# Nanobody mutations against a SWIM zinc finger protein

The target was a SWIM zinc finger family protein from Methanobrevibacter sp., possibly a single domain of it.

Target sequence: MFILSHKKYGEFEDFDVSSESSPNTSYLVTIDHDEETCYCTCPDFRYRKDNLKFGGAKLDDNENHCKHIREVLNGSH

Starting nanobody, numbered sequentially along the chain: QVQLVESGGGLVQAGGSLRLSCTASGYFLRIFRDAWYRQAPGKERELVAAISSGGRIKYADSVKGRFTISRDNTKNTVSLQMDSLKPEDTAVYYCNAYILPLDRRRLSEFWGQGTQVTVSS

Computed backbone of the complex, before any changes:
Amino acid sequence: MFILSHKKYGEFEDFDVSSESSPNTSYLVTIDHDEETCYCTCPDFRYRKDNLKFGGAKLDDNENHCKHIREVLNGSH
Amino acid sequence: QVQLVESGGGLVQAGGSLRLSCTASGYFLRIFRDAWYRQAPGKERELVAAISSGGRIKYADSVKGRFTISRDNTKNTVSLQMDSLKPEDTAVYYCNAYILPLDRRRLSEFWGQGTQVTVSS
Repeated sequence: MFILSHKKYGEFEDFDVSSESSPNTSYLVTIDHDEETCYCTCPDFRYRKDNLKFGGAKLDDNENHCKHIREVLNGSH
Repeated sequence: QVQLVESGGGLVQAGGSLRLSCTASGYFLRIFRDAWYRQAPGKERELVAAISSGGRIKYADSVKGRFTISRDNTKNTVSLQMDSLKPEDTAVYYCNAYILPLDRRRLSEFWGQGTQVTVSS
């Protein structure tokens, strides 16, 4: 999977990430740098993470990350 | 299309209270941050209060202890309770939000049309 585009604005940073299973589909990964949380629009994250907290998943809580979030976080080191 | 609809402004005497509300309508996946800004005549727009999706709150120093921001996630409504109002609080108050629309749109900033708050002495 690839990061197709990237934008920062204020405390937010979003990443457009390609889907591995659907080549014409992308998902948005959004990081809130003020809260240190992340969110992904992929079905795996949305169905699993909507029940966590209203703020998404913590950046350091790897077990609650989808593969798209992991690509963004590991690729930005 | 996503819209922010404000209500609750008006005229009040100094020392009084008002409650502003802002409701996000339309098709969207998630609101990432809600905020209230204000602009007095001849001045630049300034942040009054903000609340993140996770509940972290920020206030301008000039309103701390008098204003309270809150959010109802089930109604997508953010409110600003304004107590102990002063003539210096007179301004147009604007709702602001970062919202992810339902479609393939990116995280976007939205503004309400503004509501007048006037505090008389």

All structures and binding outcomes here were computed, and none has been checked by experiment.

## The loops around the target's Phe12 and Glu35

Trial 1 introduced F32Y and S52R. Phe32 in CDR1 had rested against the target's Phe12, Thr30 and Tyr39, while Ser52 in CDR2 hydrogen-bonded to its Glu35. The variant underperformed in silico, and the starting design remained the reference, the best so far. No reliable binding pose emerged; either larger side chain may have crowded the interface.

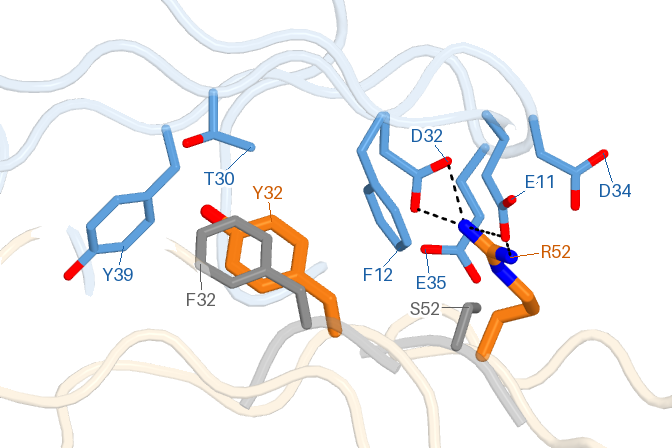
S52R and F32Y near target Phe12, Glu35 and Tyr39, with old side chains gray, new ones orange and target residues blue. Here and below, any dashes link polar atoms that lie close in one sampled model; the text follows the consensus of the predictions, so the two can differ.

Trial 2 made Y98H, R104S and L107R in CDR3. Tyr98 and Leu107 had both packed against target Tyr9 and Phe12, Leu107 also forming a backbone hydrogen bond to Tyr9; Arg104 had no lasting contact. Predicted affinity was higher, and this became the reference. His98 kept both aromatic partners and Ser104 stayed free. Arg107 lay against Phe12 and took over the binder's salt bridge to target Asp14 from Arg106. Arginine probably suited this spot by offering both a packing surface and a positive charge, though no mutation was isolated.

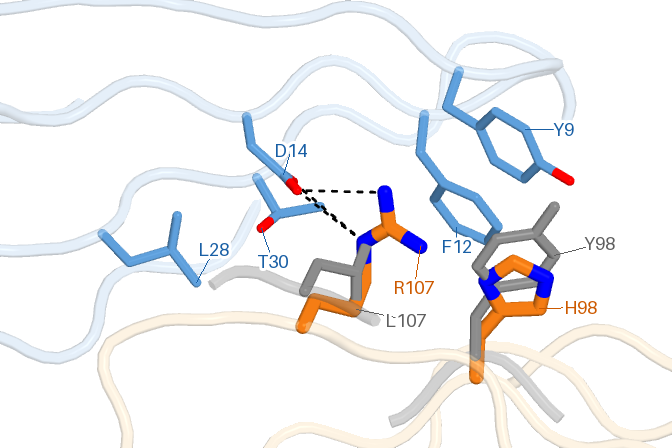
L107R and Y98H with target Tyr9, Phe12 and Asp14.

Trial 3 combined L29Y, S53G and G55R. Leu29 had only grazed target Tyr39, Thr41 and Arg46, while Ser53 and Gly55 brushed target Glu35. By the model, the variant was far less likely to bind. It had no dependable pose, and such faint original contacts do not explain the loss, although moving a glycine may have reshaped CDR2.

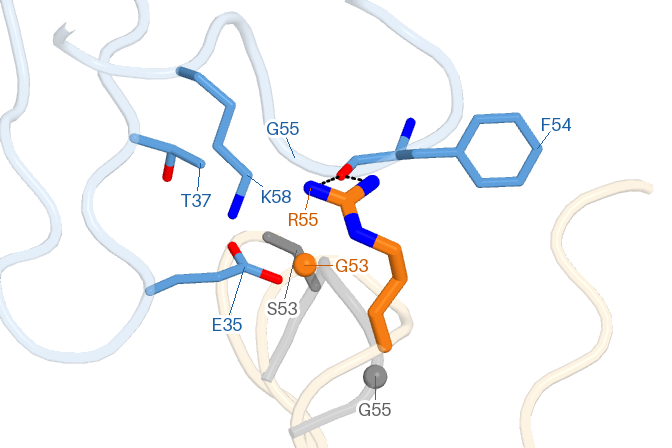
G55R and S53G with target Glu35, Thr37 and Phe54.

In trial 4, F32L replaced the ring lying against target Phe12, Thr30 and Tyr39, and P101L replaced a proline with no stable contact. The result was a better predicted binder and the new reference. Leu32 retained Phe12 and Tyr39, while Leu101 just reached target Thr41. The binder's Leu100 shifted from target Leu28 to Thr41, and framework Asn73 met target Phe54. A smaller hydrophobe or a freer CDR3 may have let the nanobody settle more closely.

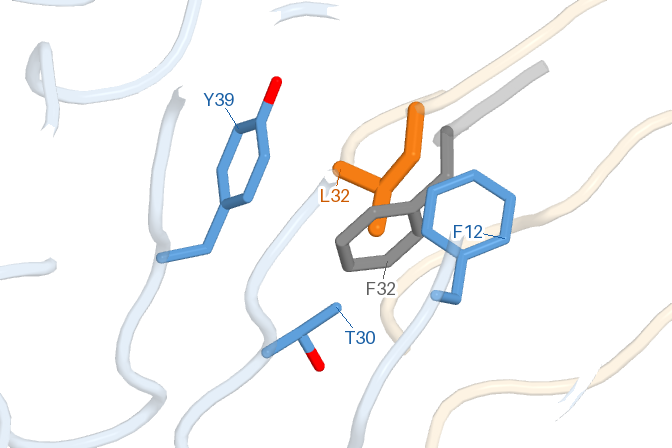
F32L with target Phe12, Thr30 and Tyr39.

Trial 5 tested R30V and L32P, where Arg30 had packed against target Tyr39 and Leu32 against Phe12 and Tyr39. Predicted affinity fell, so neither was kept. Val30 touched target Tyr39 and Gly55, and Pro32 preserved both of leucine's partners. The contacts gave no clear explanation, but proline could have strained the CDR1 backbone.

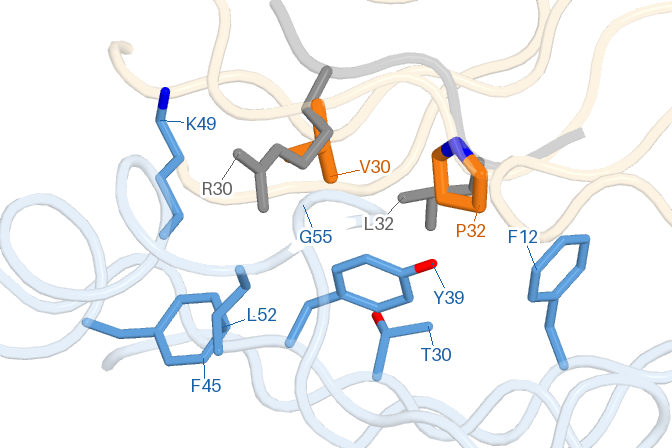
R30V and L32P with target Phe12, Tyr39 and Gly55.

Trial 6 brought H98F and R107L. His98 had contacted target Tyr9 and Phe12, and Arg107 had engaged Phe12 and Asp14. This pair underperformed the reference in silico. Both replacements packed against Tyr9 and Phe12, but the Asp14 salt bridge disappeared, as did the backbone hydrogen bond from the binder's Gly54 to target Glu35. Hydrophobic packing apparently did not repay those polar contacts.

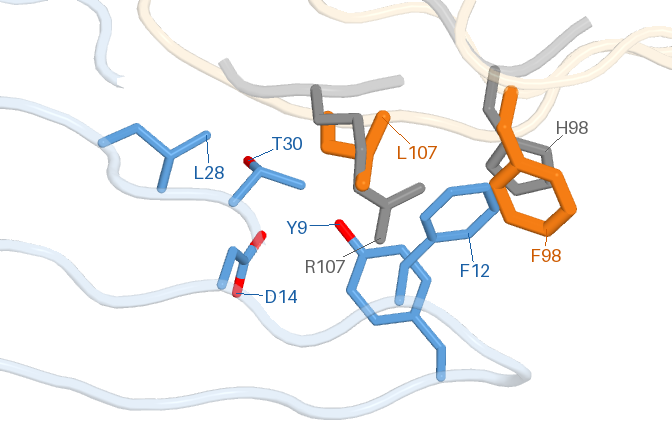
R107L and H98F with target Tyr9, Phe12 and Asp14.

## CDR3 along the target's strands

Trial 7 comprised R105G, R107H and E109Q. Arg105 had hydrogen-bonded to the backbone of target Ser26 and leaned on Tyr27 and Thr41; Arg107 paired with target Asp14, and Glu109 skimmed target Tyr9. The variant was a much poorer predicted binder. The model could not place it with confidence, perhaps because glycine loosened the loop while mostly neutral histidine gave up the salt bridge.

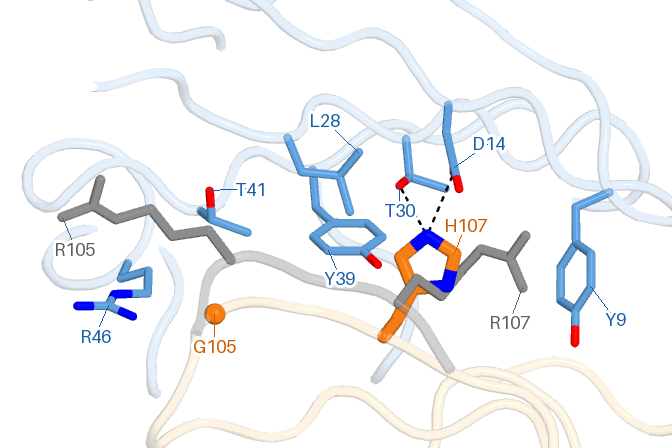
R107H and R105G with target Tyr9, Asp14 and Thr41.

Trial 8 paired R30V with R105S, replacing the arginine against target Tyr39 and the one beside target Ser26, Tyr27 and Thr41. It outperformed the reference in silico and took its place. Val30 packed against target Tyr39 and Lys49. Ser105 kept arginine's contacts and added a hydrogen bond to Thr41. A short hydroxyl group seemed to fit here, and shedding positive charge near target Arg46 and Lys49 may also have helped. The result suggested that proline had been the liability in trial 5.

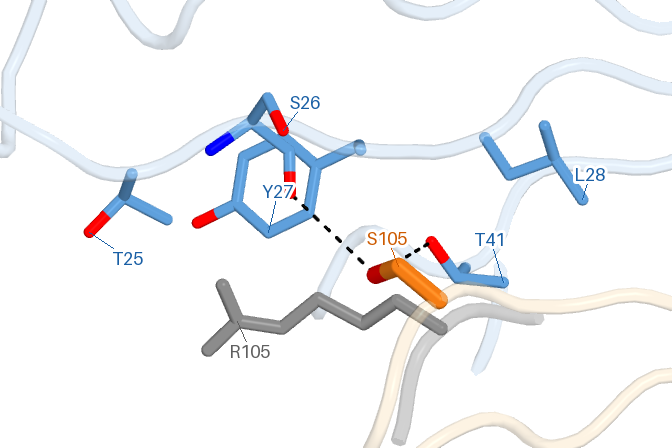
R105S with target Ser26, Tyr27 and Thr41.

Trial 9 applied F28D and L100I. Phe28 had barely reached target Arg46, and Leu100 sat against target Tyr39 and Thr41. Predicted affinity was essentially unchanged, and the reference stood. Asp28 formed a salt bridge with Arg46, and Ile100 exchanged Thr41 for target Leu28. Losses elsewhere, including the hydrogen bond from the binder's Ser53 to Tyr39, may have cancelled any gain.

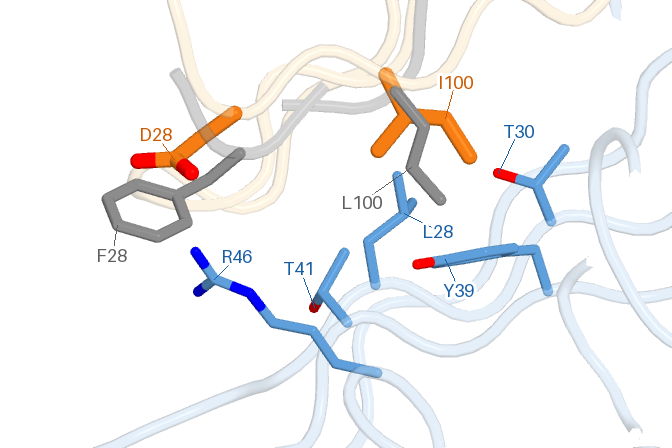
L100I and F28D with target Leu28, Tyr39, Thr41 and Arg46.

Trial 10 made H98D and L100Q, altering the histidine against target Phe12 and the leucine against Tyr39 and Thr41. The model judged the variant less likely to bind. Asp98 had no steady partner, and Gln100 hydrogen-bonded to Tyr39 but left Thr41. The pose moved, and the binder's Arg33 lost its salt bridge to target Glu11. These polar replacements probably covered the aromatic surface less well.

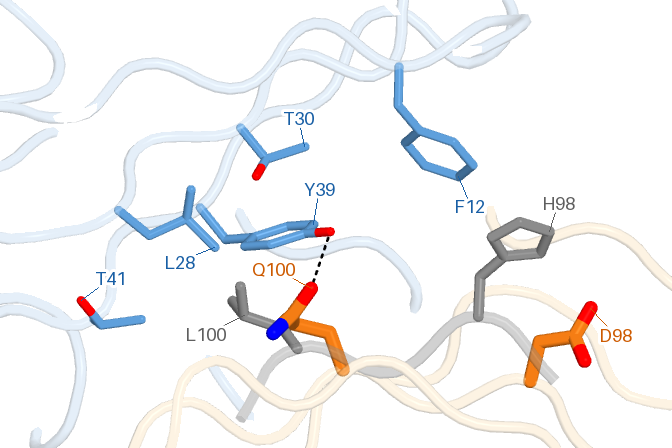
L100Q and H98D with target Phe12, Tyr39 and Thr41.

## The target's helix and acidic patches

Trial 11 introduced L102Q and R107F. Leu102 had nestled against target Thr41, Arg46 and Lys49, with a backbone hydrogen bond to Arg46, while Arg107 held Phe12 and Asp14. Predicted affinity was much lower. No credible pose was found, plausibly because a hydrophobic anchor and a salt bridge went together.

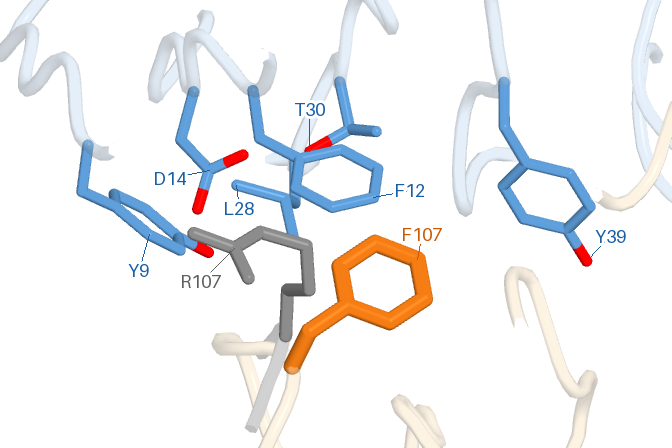
R107F with target Tyr9, Phe12 and Asp14.

Trial 12 tested R33N and L101S. Arg33 had formed the salt bridge with target Glu11, and Leu101 lightly touched target Thr41. In silico, the variant underperformed by a wide margin. Asn33 hydrogen-bonded to Glu11 and packed against target Phe12, and Ser101 still grazed Thr41. Losing the charge pair may have mattered, but the modest contact changes did not fully explain so large a drop.

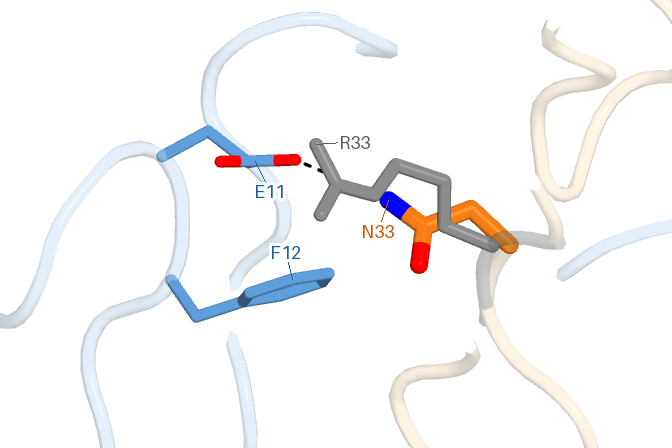
R33N with target Glu11 and Phe12.

Trial 13 joined R56N to L102Q. Arg56 in CDR2 had hydrogen-bonded to the backbone of target Asp34 and paired with Glu35; Leu102 lay against target Thr41, Arg46 and Lys49. The combination was a poorer predicted binder. Asn56 scarcely reached the acidic loop, and Gln102 retained only its packing against Arg46. Asparagine was probably too short and lacked the charge, while glutamine seemed a poor partner for the hydrocarbon stems of the helix side chains.

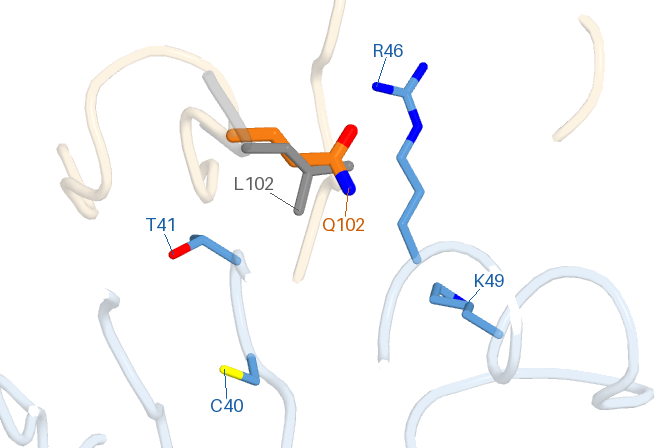
L102Q with target Thr41, Arg46 and Lys49.

Trial 14 made V30I, G55A and R107G. Val30 had packed against target Tyr39 and Lys49, the binder's Gly55 skirted target Glu35 and Phe54, and Arg107 engaged target Phe12 and Asp14. Binding became far less likely, by the model. The pose was too uncertain to read, but removing the entire side chain at 107 was a plausible cause.

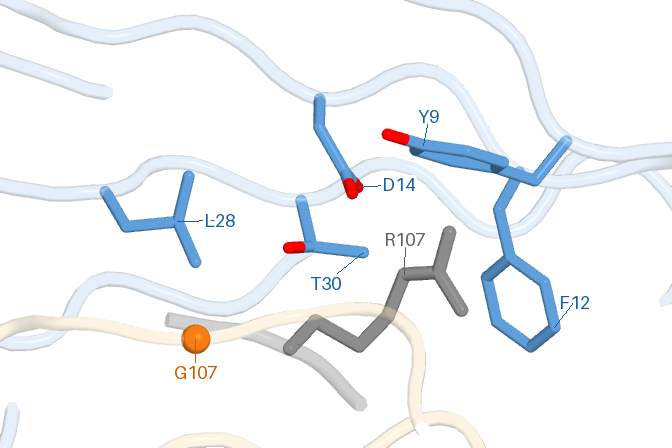
R107G with target Tyr9, Phe12 and Asp14.

Trial 15 combined F28L, R33W and R56K. Phe28 had brushed target Arg46, and the two arginines had paired with target Glu11 and Glu35, respectively. Predicted affinity was lower than the reference's. Leu28 remained marginal, Trp33 packed against target Phe12 and hydrogen-bonded to target Asp32, and Lys56 paired with target Asp34. The new contacts apparently did not offset the lost salt bridges, which included one from the binder's Asp103 to Arg46.

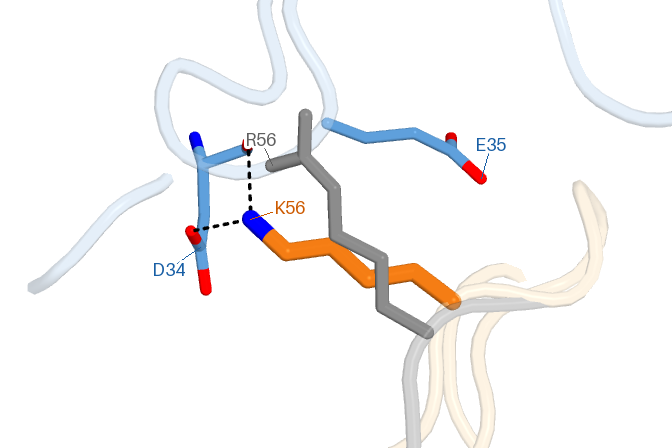
R56K with target Asp34 and Glu35.

## CDR2 and CDR3 around the target's Tyr39 and Thr41

Trial 16 tried S53L and R107K. Ser53 had hydrogen-bonded to target Tyr39 and touched Phe54, while Arg107 spanned target Phe12 and Asp14. The variant underperformed in silico. Leu53 packed against target Tyr39, Phe54 and Gly55 but had no hydroxyl to offer. Lys107 kept the salt bridge yet left Phe12, suggesting that arginine's flat guanidinium group supplied more than charge.

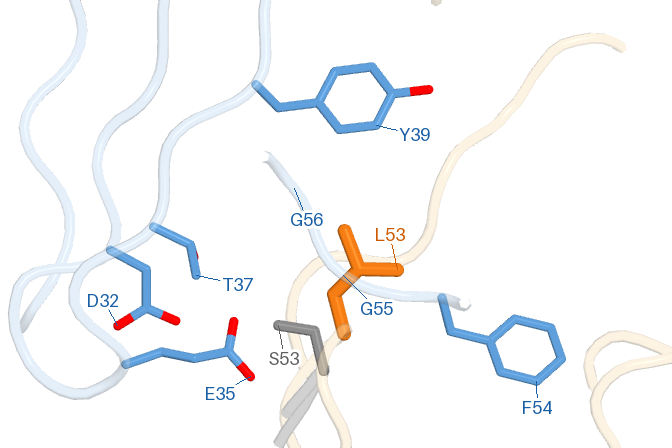
S53L with target Tyr39, Phe54 and Gly55.

In trial 17, L102I changed the leucine against target Thr41, Arg46 and Lys49, and R106H changed an arginine that only skimmed target Leu28. A poorer predicted binder resulted. His106 stayed peripheral, but Ile102 barely met Thr41 and Arg46 and lost the backbone hydrogen bond. Branching close to the backbone probably spoiled the fit, implying that shape mattered as well as hydrophobicity.

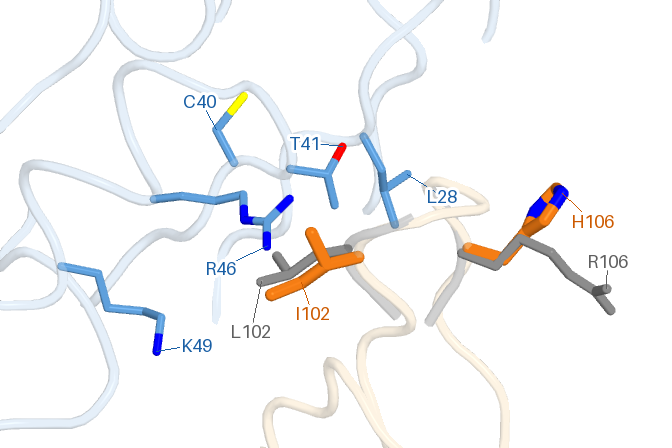
L102I and R106H with target Leu28, Thr41, Arg46 and Lys49.

Trial 18 introduced L102D and R107L, at the positions contacting the target's helix and its Phe12 and Asp14. Predicted affinity dropped sharply. No trustworthy pose remained. Although the helix carried positive charges, aspartate presumably could not replace leucine's packing, and Leu107 could not pair with Asp14.

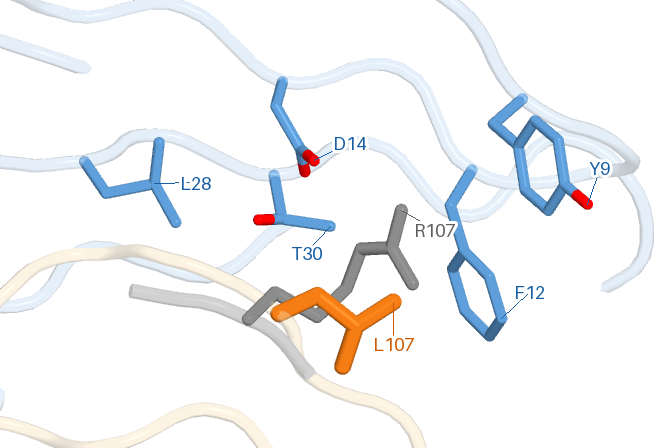
R107L with target Tyr9, Phe12 and Asp14, the variant overlaid on the earlier design's pose.

Trial 19 made L32I, G54Q and L100V. Leu32 had contacted target Phe12 and Tyr39, the backbone of Gly54 bonded to target Glu35, and Leu100 covered Tyr39 and Thr41. The variant was less likely to bind, by the model. Ile32 kept its partners, and Gln54 kept the bond while adding contacts with target Thr37 and Phe54. However, the shorter Val100 lost Thr41 and the binder's His98 left Phe12, which may have outweighed those additions.

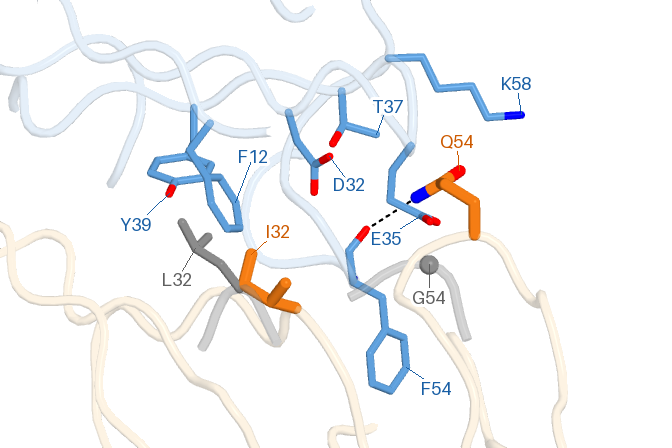
G54Q and L32I with target Phe12, Glu35, Thr37 and Tyr39.

## The interface as a whole

The best design came from trial 8 and carried R30V, F32L, Y98H, P101L, R104S, R105S and L107R. It was a far better predicted binder than the starting nanobody, though its modelled interface was only moderately confident.

Final sequence: QVQLVESGGGLVQAGGSLRLSCTASGYFLVILRDAWYRQAPGKERELVAAISSGGRIKYADSVKGRFTISRDNTKNTVSLQMDSLKPEDTAVYYCNAHILLLDSSRRSEFWGQGTQVTVSS

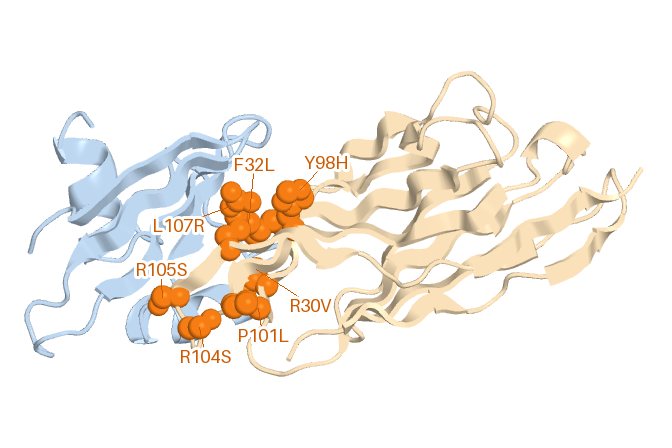
The final complex, with the target pale blue, the binder pale orange and side chains that differ from the start as orange spheres.

Because mutations always came in groups, preferences at single positions remained inferences. The predictions favored a hydrophobic core of binder Val30, Leu32 and Leu100 around target Tyr39, with Leu32 and His98 against target Phe12 and Leu102 against target Thr41, Arg46 and Lys49. Small hydroxyl side chains suited binder positions 52, 53 and 105, bonding to target Glu35, Tyr39 and Thr41, respectively. Complementary charges surrounded this core: binder Arg33, Arg56 and Arg107 met target Glu11, Glu35 and Asp14, and binder Asp103 met target Arg46.

The predictions argued against replacing those three arginines, even with lysine at 56 or 107. They also disfavored polar or β-branched residues at 102, glutamine or valine at 100, aspartate at 98, proline at 32, and added bulk in CDR2 at positions 52 to 55.